Mutations in a minibinder against a Bacillales N-acetyltransferase domain-containing protein

Target sequence: MQYQLYEGMPPEDVIEQIMNLYETIFQTSSENIRNKMQKVDRLLVLVALDNGKVVGFKLGYEQGANEFYSCIGGVDSAYRRQGIGSTLMTMQHDTG

Starting binder sequence: SREEEIRRIFREFERALSEAAAFEFQPSAGGAIAIPSAVREAKGPVTVTVRVVVDSPAQRRRIESIRRRLQAALPPNVRLRVRFRRA

Backbone model:
Amino acid sequence: MQYQLYEGMPPEDVIEQIMNLYETIFQTSSENIRNKMQKVDRLLVLVALDNGKVVGFKLGYEQGANEFYSCIGGVDSAYRRQGIGSTLMTMQHDTG
Amino acid sequence: SREEEIRRIFREFERALSEAAAFEFQPSAGGAIAIPSAVREAKGPVTVTVRVVVDSPAQRRRIESIRRRLQAALPPNVRLRVRFRRA
């Protein structure tokens, strides 16, 4: 399991994998989330990768003065209870 | 201080959410990650809603318990709602 942090927009293939996982987990369109990622400053994107496959993610961003949104997180159903969510949260707090 | 207490409980909330299958803070005024800061600055009613996908009833109970503690520390103009689903 590898972990990657992006300060700003990640590569398109990573974005598409996150959006697909979001739609699978929440059973709804990811269009609003994708649009928000393009419009906000200080986007922070964290992912867990299994041989290049995104199996967990956490999105956060800053909007306005000193307001930070930890907006969304999710873990692929086959990868749950392996500490992925906790690891992504630890990485978020270490970044600041 | 009251702000320090809110931040401490909010970290517990974030940790519990991160251990669930998934969570999403809904787009509303104030945003959830900014709860300690935005709550001090908000002038009118603010509702923060979180959708949470849980793996077990124990996870749901833990998250709801923390939500109640956080709500008790928040100013009365701020309401924190959690909507649960099972995975």

All structures and binding outcomes here are computational predictions; none comes from an experiment.

1. The starting binder, as the first baseline, receives Phe23Val and Pro27Val. Phe23, in strand 1, packs against target Ile72 and Gly73 and pairs with the Gly73 backbone; loop residue Pro27 grazes target Lys36. The result is a large predicted loss. The variant cannot be placed reliably on the target, possibly because valine cannot fill the space left by the aromatic ring.

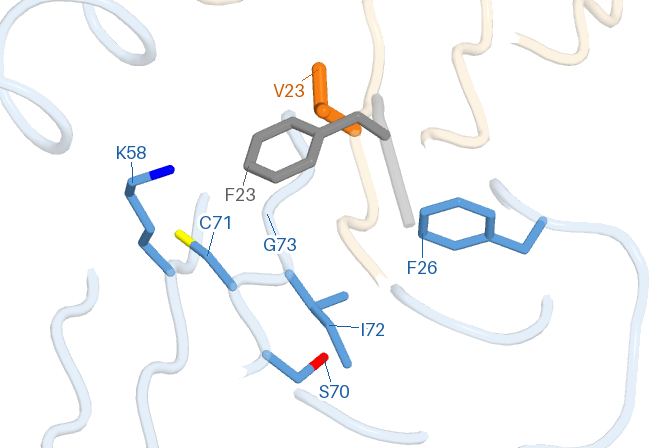
Phe23Val beside target Ile72 and Gly73, with the old side chain gray, the new one orange and target residues blue. Each close-up shows one of several predicted models, with close polar atoms joined by dashes; the text follows the consensus of the predictions, so the two can differ.

2. Phe23Trp alters the same strand position, while Arg11Phe replaces a helix 1 residue that lightly touches target Met89. Predicted affinity is essentially unchanged, and the baseline stays. Trp23 keeps the backbone bond and also reaches target Lys58, Ser70 and Cys71; Phe11 meets target Met89 and His93. Binder Ser18 loses its hydrogen bond to target Lys58, perhaps offsetting the added packing.

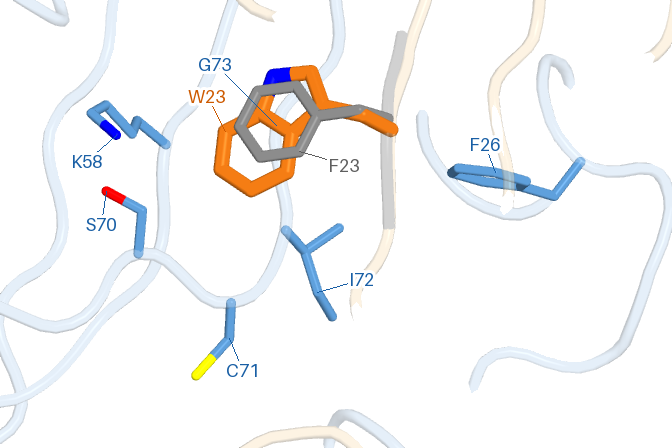
Phe23Trp with target Lys58 and Ser70 through Gly73.

3. Phe23Ile is paired with Ile33Phe, at a loop position without persistent target contact. The pair is expected to reduce affinity sharply. Ile23 retains the backbone bond but no longer packs against target Ile72 and Gly73, and Phe33 only brushes target Tyr69. Hydrophobicity alone seems insufficient at binder position 23, where a β-branched side chain may substitute poorly for a flat ring.

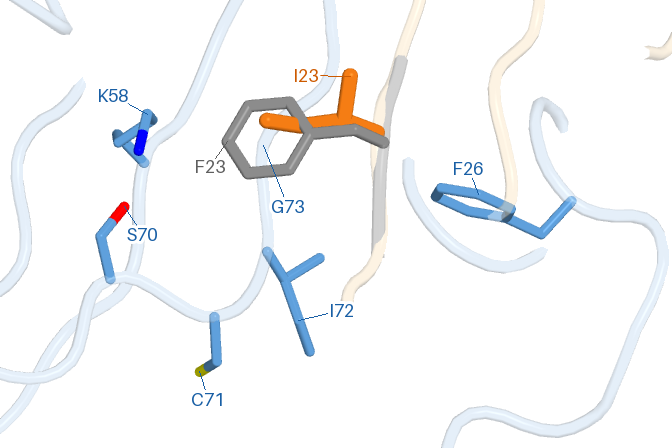
Phe23Ile with target Ile72 and Gly73.

4. Phe23Val now accompanies Glu24Asp. Binder Glu24 hydrogen-bonds to target Tyr22 and lies against Tyr22, Phe26 and Ile72. These mutations are predicted to destabilize the complex greatly. Both shorter side chains lose target Ile72 and the binder shifts, although Asp24 keeps its other contacts. The strand probably needs side-chain packing as well as backbone pairing to stay seated.

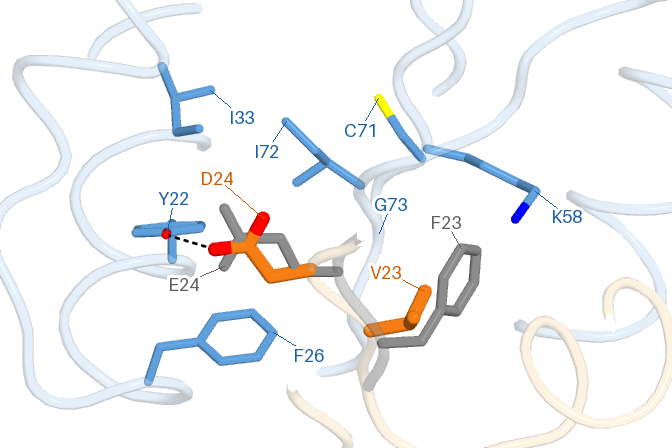
Glu24Asp and Phe23Val with target Tyr22, Phe26 and Ile72.

5. This step introduces Phe10Tyr and Ala21Gln. Phe10, in helix 1, has no lasting target contact; Ala21, in strand 1, pairs with the target Val75 backbone and touches Arg80. A predicted gain makes this the new baseline. Gln21 adds a hydrogen bond to the target Val75 backbone, Tyr10 skims target Ser70, and binder Glu14 gains contacts with target Ser70 and Gln92. The glutamine amide plausibly reinforces the strand pairing, though its contribution is not isolated.

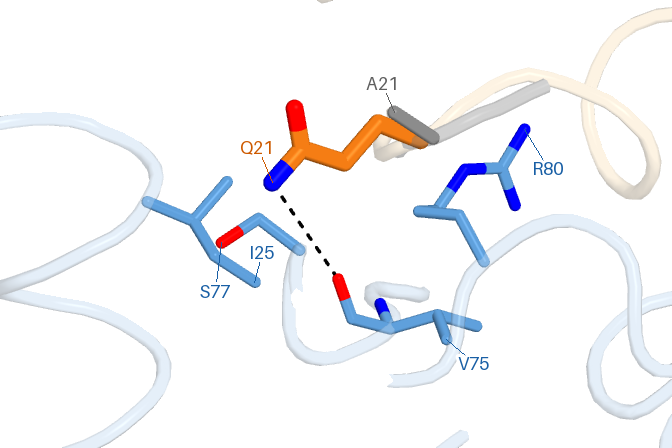
Ala21Gln with target Val75, Ser77 and Arg80.

6. Arg15Trp and Val53Ile follow. Arg15, in helix 1, just reaches target Met89, and Val53, in strand 2, rests on target Phe26. The variant is expected to be a stronger binder and becomes the baseline. Trp15 covers target Met89 and Thr90, while Ile53 spans target Ile25 and Phe26. Binder Asp55 and Ala87 also gain packing against target Arg81 and Arg80, respectively. Either mutation may help by burying more nonpolar surface.

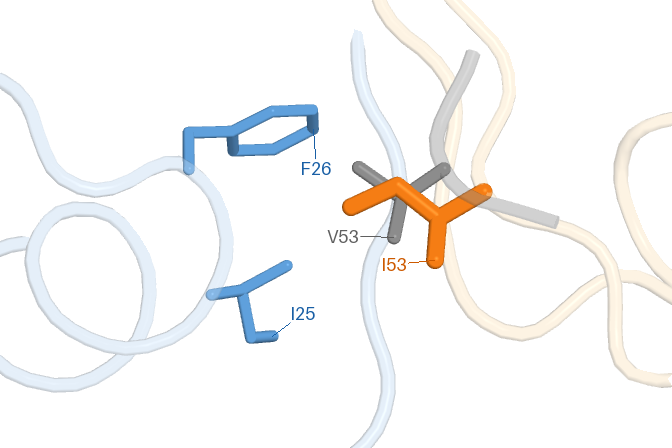
Val53Ile with target Ile25 and Phe26.

7. Gln21Asp and Gly30Asp add two carboxylates. Gln21 bonds to target Val75 and contacts Ser77 and Arg80; loop residue Gly30 has no steady partner. The combination is expected to hurt. Asp21 loses the side-chain bond to target Val75 and forms a salt bridge with Arg80, while binder Asp55 loses its own. The two aspartates may compete for that target arginine.

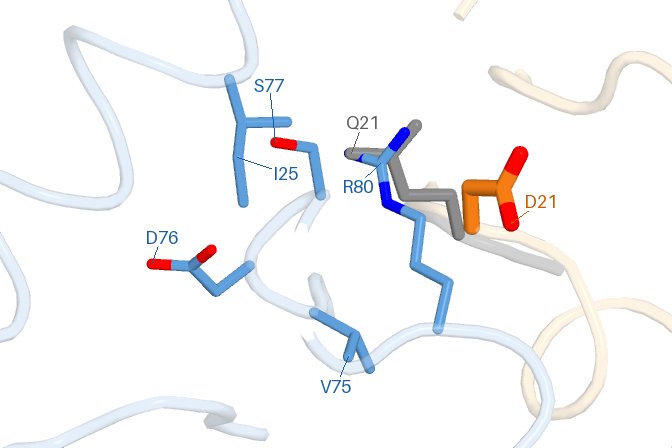
Gln21Asp with target Val75, Ser77 and Arg80.

8. Phe23Tyr adds a hydroxyl to the ring now lying against target Ser70, Ile72 and Gly73, and Ile33Leu changes a noncontacting loop residue. Neither gain nor loss is predicted. Tyr23 hydrogen-bonds to target Lys58 and Ser70, but binder Ser18 and Glu14 lose their bonds to those residues, suggesting an even exchange of partners.

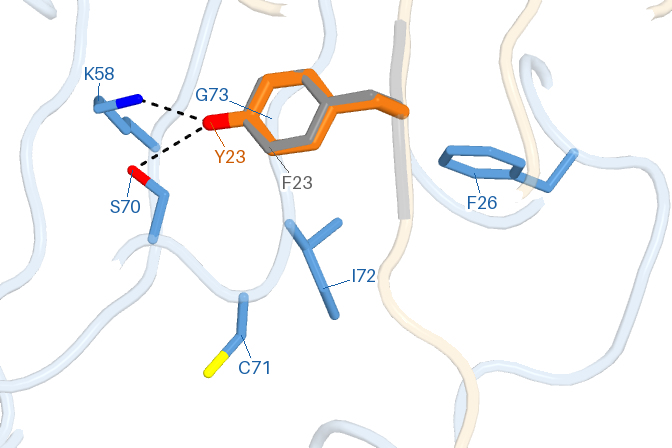
Phe23Tyr with target Lys58 and Ser70.

9. Phe23Tyr returns with Glu14Asp, which shortens a helix 1 residue that bonds to target Ser70 and Gln92 and touches Met89. Expected affinity stays level with the baseline. Asp14 still bonds to both partners and forms a salt bridge with target Lys58, but loses the Ser70 backbone bond. Tyr23 bonds as before. This polar network apparently accepts several comparable arrangements.

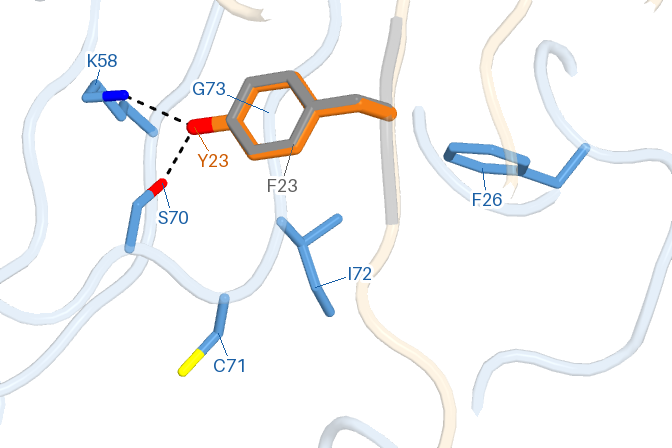
Phe23Tyr with target Lys58, Ser70 and Ile72.

10. Phe23Tyr is next combined with Ala29Pro, at a loop position lacking steady target contact. The complex is predicted to be about as stable, so the baseline keeps Phe23. Tyr23 bonds to target Lys58, while binder Glu14 loses its bonds to target Ser70 and binder Arg7 its salt bridge with target Glu67. Preserved ring packing probably explains why tyrosine is tolerated.

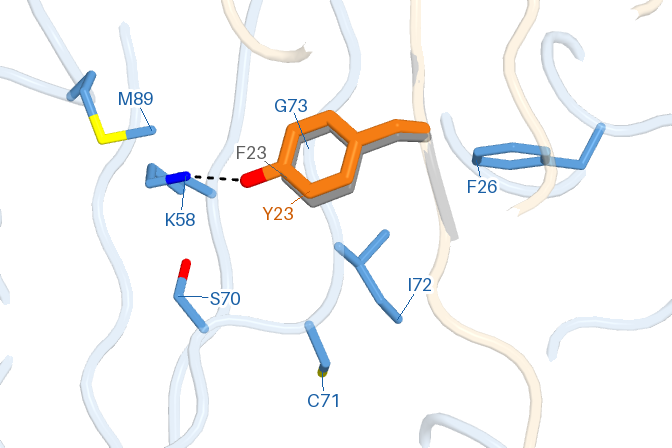
Phe23Tyr with target Lys58, Ile72 and Gly73.

11. Gln21Val removes the amide bonded to target Val75, and Ile53Val trims the side chain touching target Ile25 and Phe26. Together they are expected to reduce affinity. Val21 keeps the backbone pairing but lacks the extra hydrogen bond, and Val53 no longer reaches target Ile25. This suggests that contacts gained in steps 5 and 6 matter, without separating their roles.

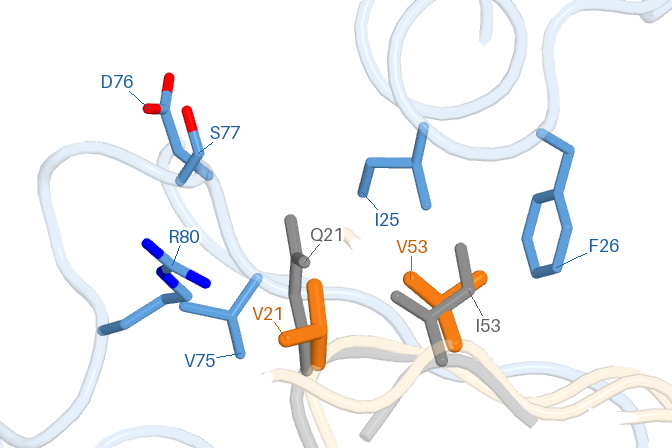
Gln21Val and Ile53Val with target Ile25, Phe26 and Val75.

12. The mutations are Ser18Phe and Ala34His. Ser18, in helix 1, bonds to target Lys58 and contacts Met89; loop residue Ala34 rests on target Tyr69. A weaker binder is expected. His34 keeps that contact, and Phe18 touches target Lys58, Ser70, Gly85, Leu88 and Met89. However, the serine's hydrogen bond disappears, as do those from binder Glu14 to target Ser70, so the ring may crowd a polar site.

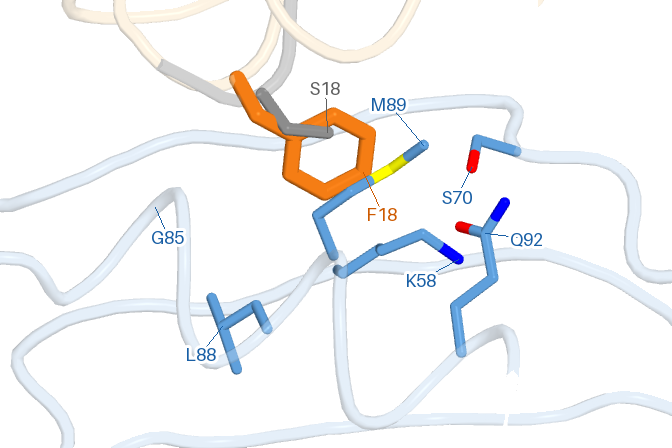
Ser18Phe with target Lys58, Leu88 and Met89.

13. Glu19Val and Phe25Arg are tested together. Glu19, in helix 1, grazes target Ser86; Phe25, in strand 1, packs against target Cys71 and pairs with its backbone. The predicted loss is large. No reliable bound arrangement emerges, so contacts cannot explain it, though a charged side chain may suit this packing site poorly.

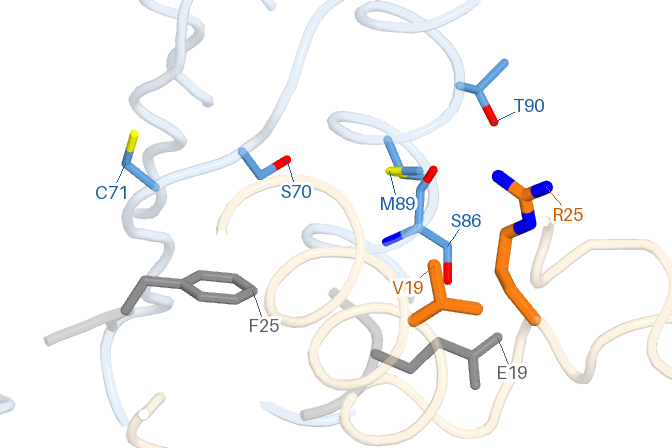
Phe25Arg and Glu19Val, overlaid on the baseline pose, with target Cys71 and Ser86.

14. Glu24Leu replaces the hydrogen-bond partner of target Tyr22, and Arg51Pro replaces a strand 2 residue lying against target Phe26. The pair is predicted to destabilize the complex severely. The binder's placement becomes uncertain. Leucine's side chain cannot hydrogen-bond, and proline lacks the backbone NH used in sheet pairing; either could be responsible.

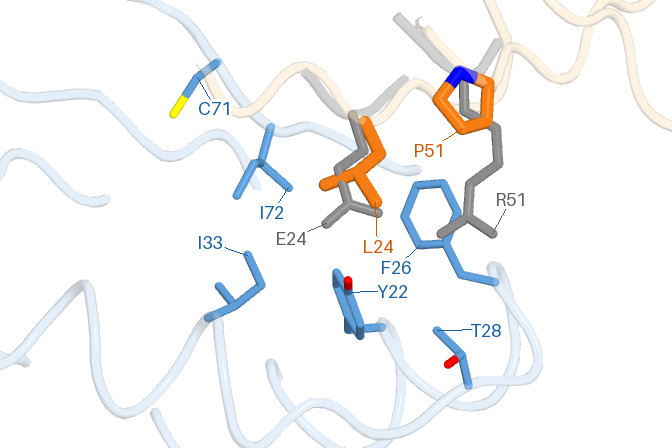
Glu24Leu and Arg51Pro with target Tyr22 and Phe26.

15. Glu24Arg reverses the charge beside target Tyr22, and Arg40Glu does so at a helix 2 position that brushes target Tyr69. This is expected to hurt binding. Arg24 preserves the glutamate's contacts and Glu40 bonds to target Gln63, but binder Gln21 loses its side-chain bond to target Val75, and binder Ala34 leaves target Tyr69. The cost may therefore arise indirectly, elsewhere in the interface.

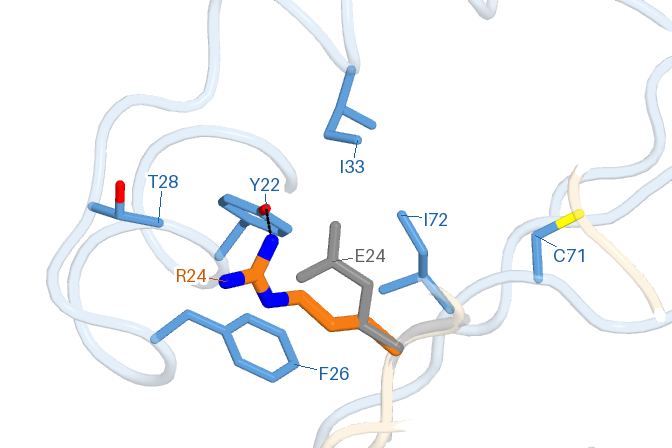
Glu24Arg with target Tyr22, Phe26 and Ile72.

16. Arg40Gly and Glu41Asp shorten helix 2 residues that lightly touch target Tyr69 and Gln63, respectively. Predicted affinity hardly moves, and the baseline is retained. Neither replacement keeps a steady target contact, suggesting that these peripheral side chains contribute little.

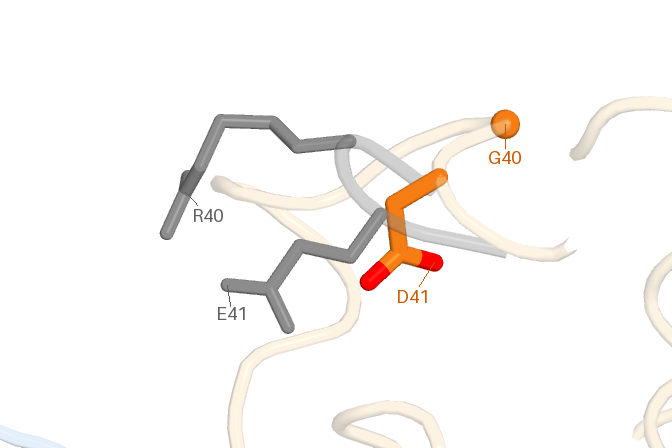
Arg40Gly and Glu41Asp, with the old binder overlaid on the new pose and no target residue near enough to draw.

17. Ser18Met replaces the serine bonded to target Lys58, and Phe25Tyr extends the ring on target Cys71. The outcome is a predicted loss. Tyr25 keeps the original contacts, whereas Met18 trades the hydrogen bond for packing against target Lys58, Gly85 and Leu88. Binder Glu14 again loses contacts. As in step 12, bulk at binder position 18 may disturb the polar network.

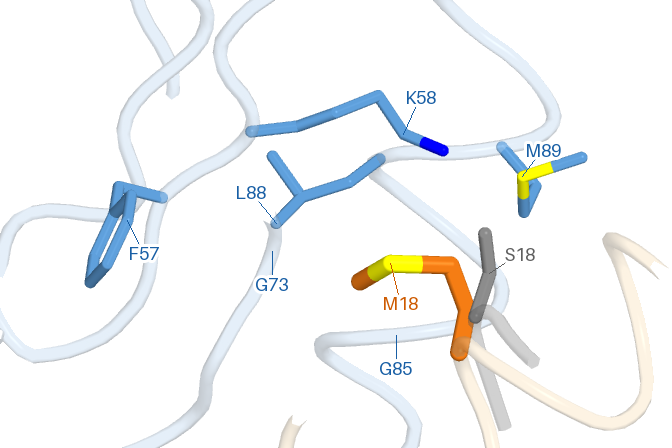
Ser18Met with target Lys58, Gly85, Leu88 and Met89.

The best predicted design is the step 6 baseline, carrying Phe10Tyr, Arg15Trp, Ala21Gln and Val53Ile: SREEEIRRIYREFEWALSEAQAFEFQPSAGGAIAIPSAVREAKGPVTVTVRVIVDSPAQRRRIESIRRRLQAALPPNVRLRVRFRRA

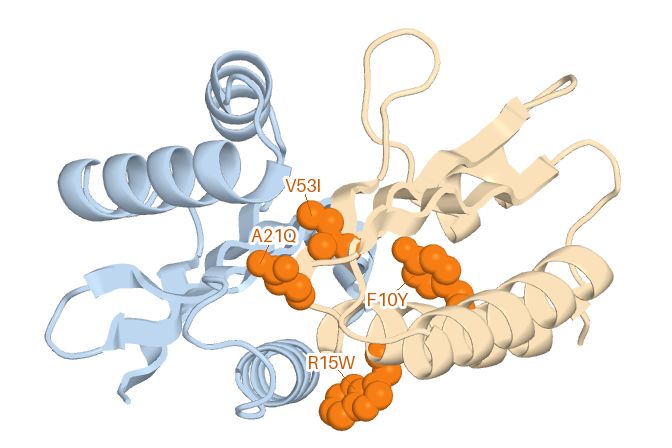
The final complex, with the target pale blue, the binder pale orange and side chains that differ from the start as orange spheres.

The predictions favor a binder strand whose positions 21, 23 and 25 pair with the backbones of target Val75, Gly73 and Cys71. Along it, they favor glutamine at 21 for an extra hydrogen bond, an aromatic ring at 23 (phenylalanine, tyrosine or tryptophan), glutamate at 24 to reach target Tyr22 and Ile72, and retention of phenylalanine at 25. In helix 1, an acidic residue at 14 and a small, polar serine at 18 suit target Ser70, Gln92 and Lys58. Binder Trp15 and Ile53, favored as a pair, add packing around target Met89 and Ile25.

Because mutations come in pairs, individual preferences remain inferences. The predictions argue against β-branched residues at binder position 23, bulky ones at 18, aspartate or valine at 21, replacement of Glu24, arginine at 25 and proline at 51. New contacts are expected to bring little when they displace existing hydrogen bonds or salt bridges.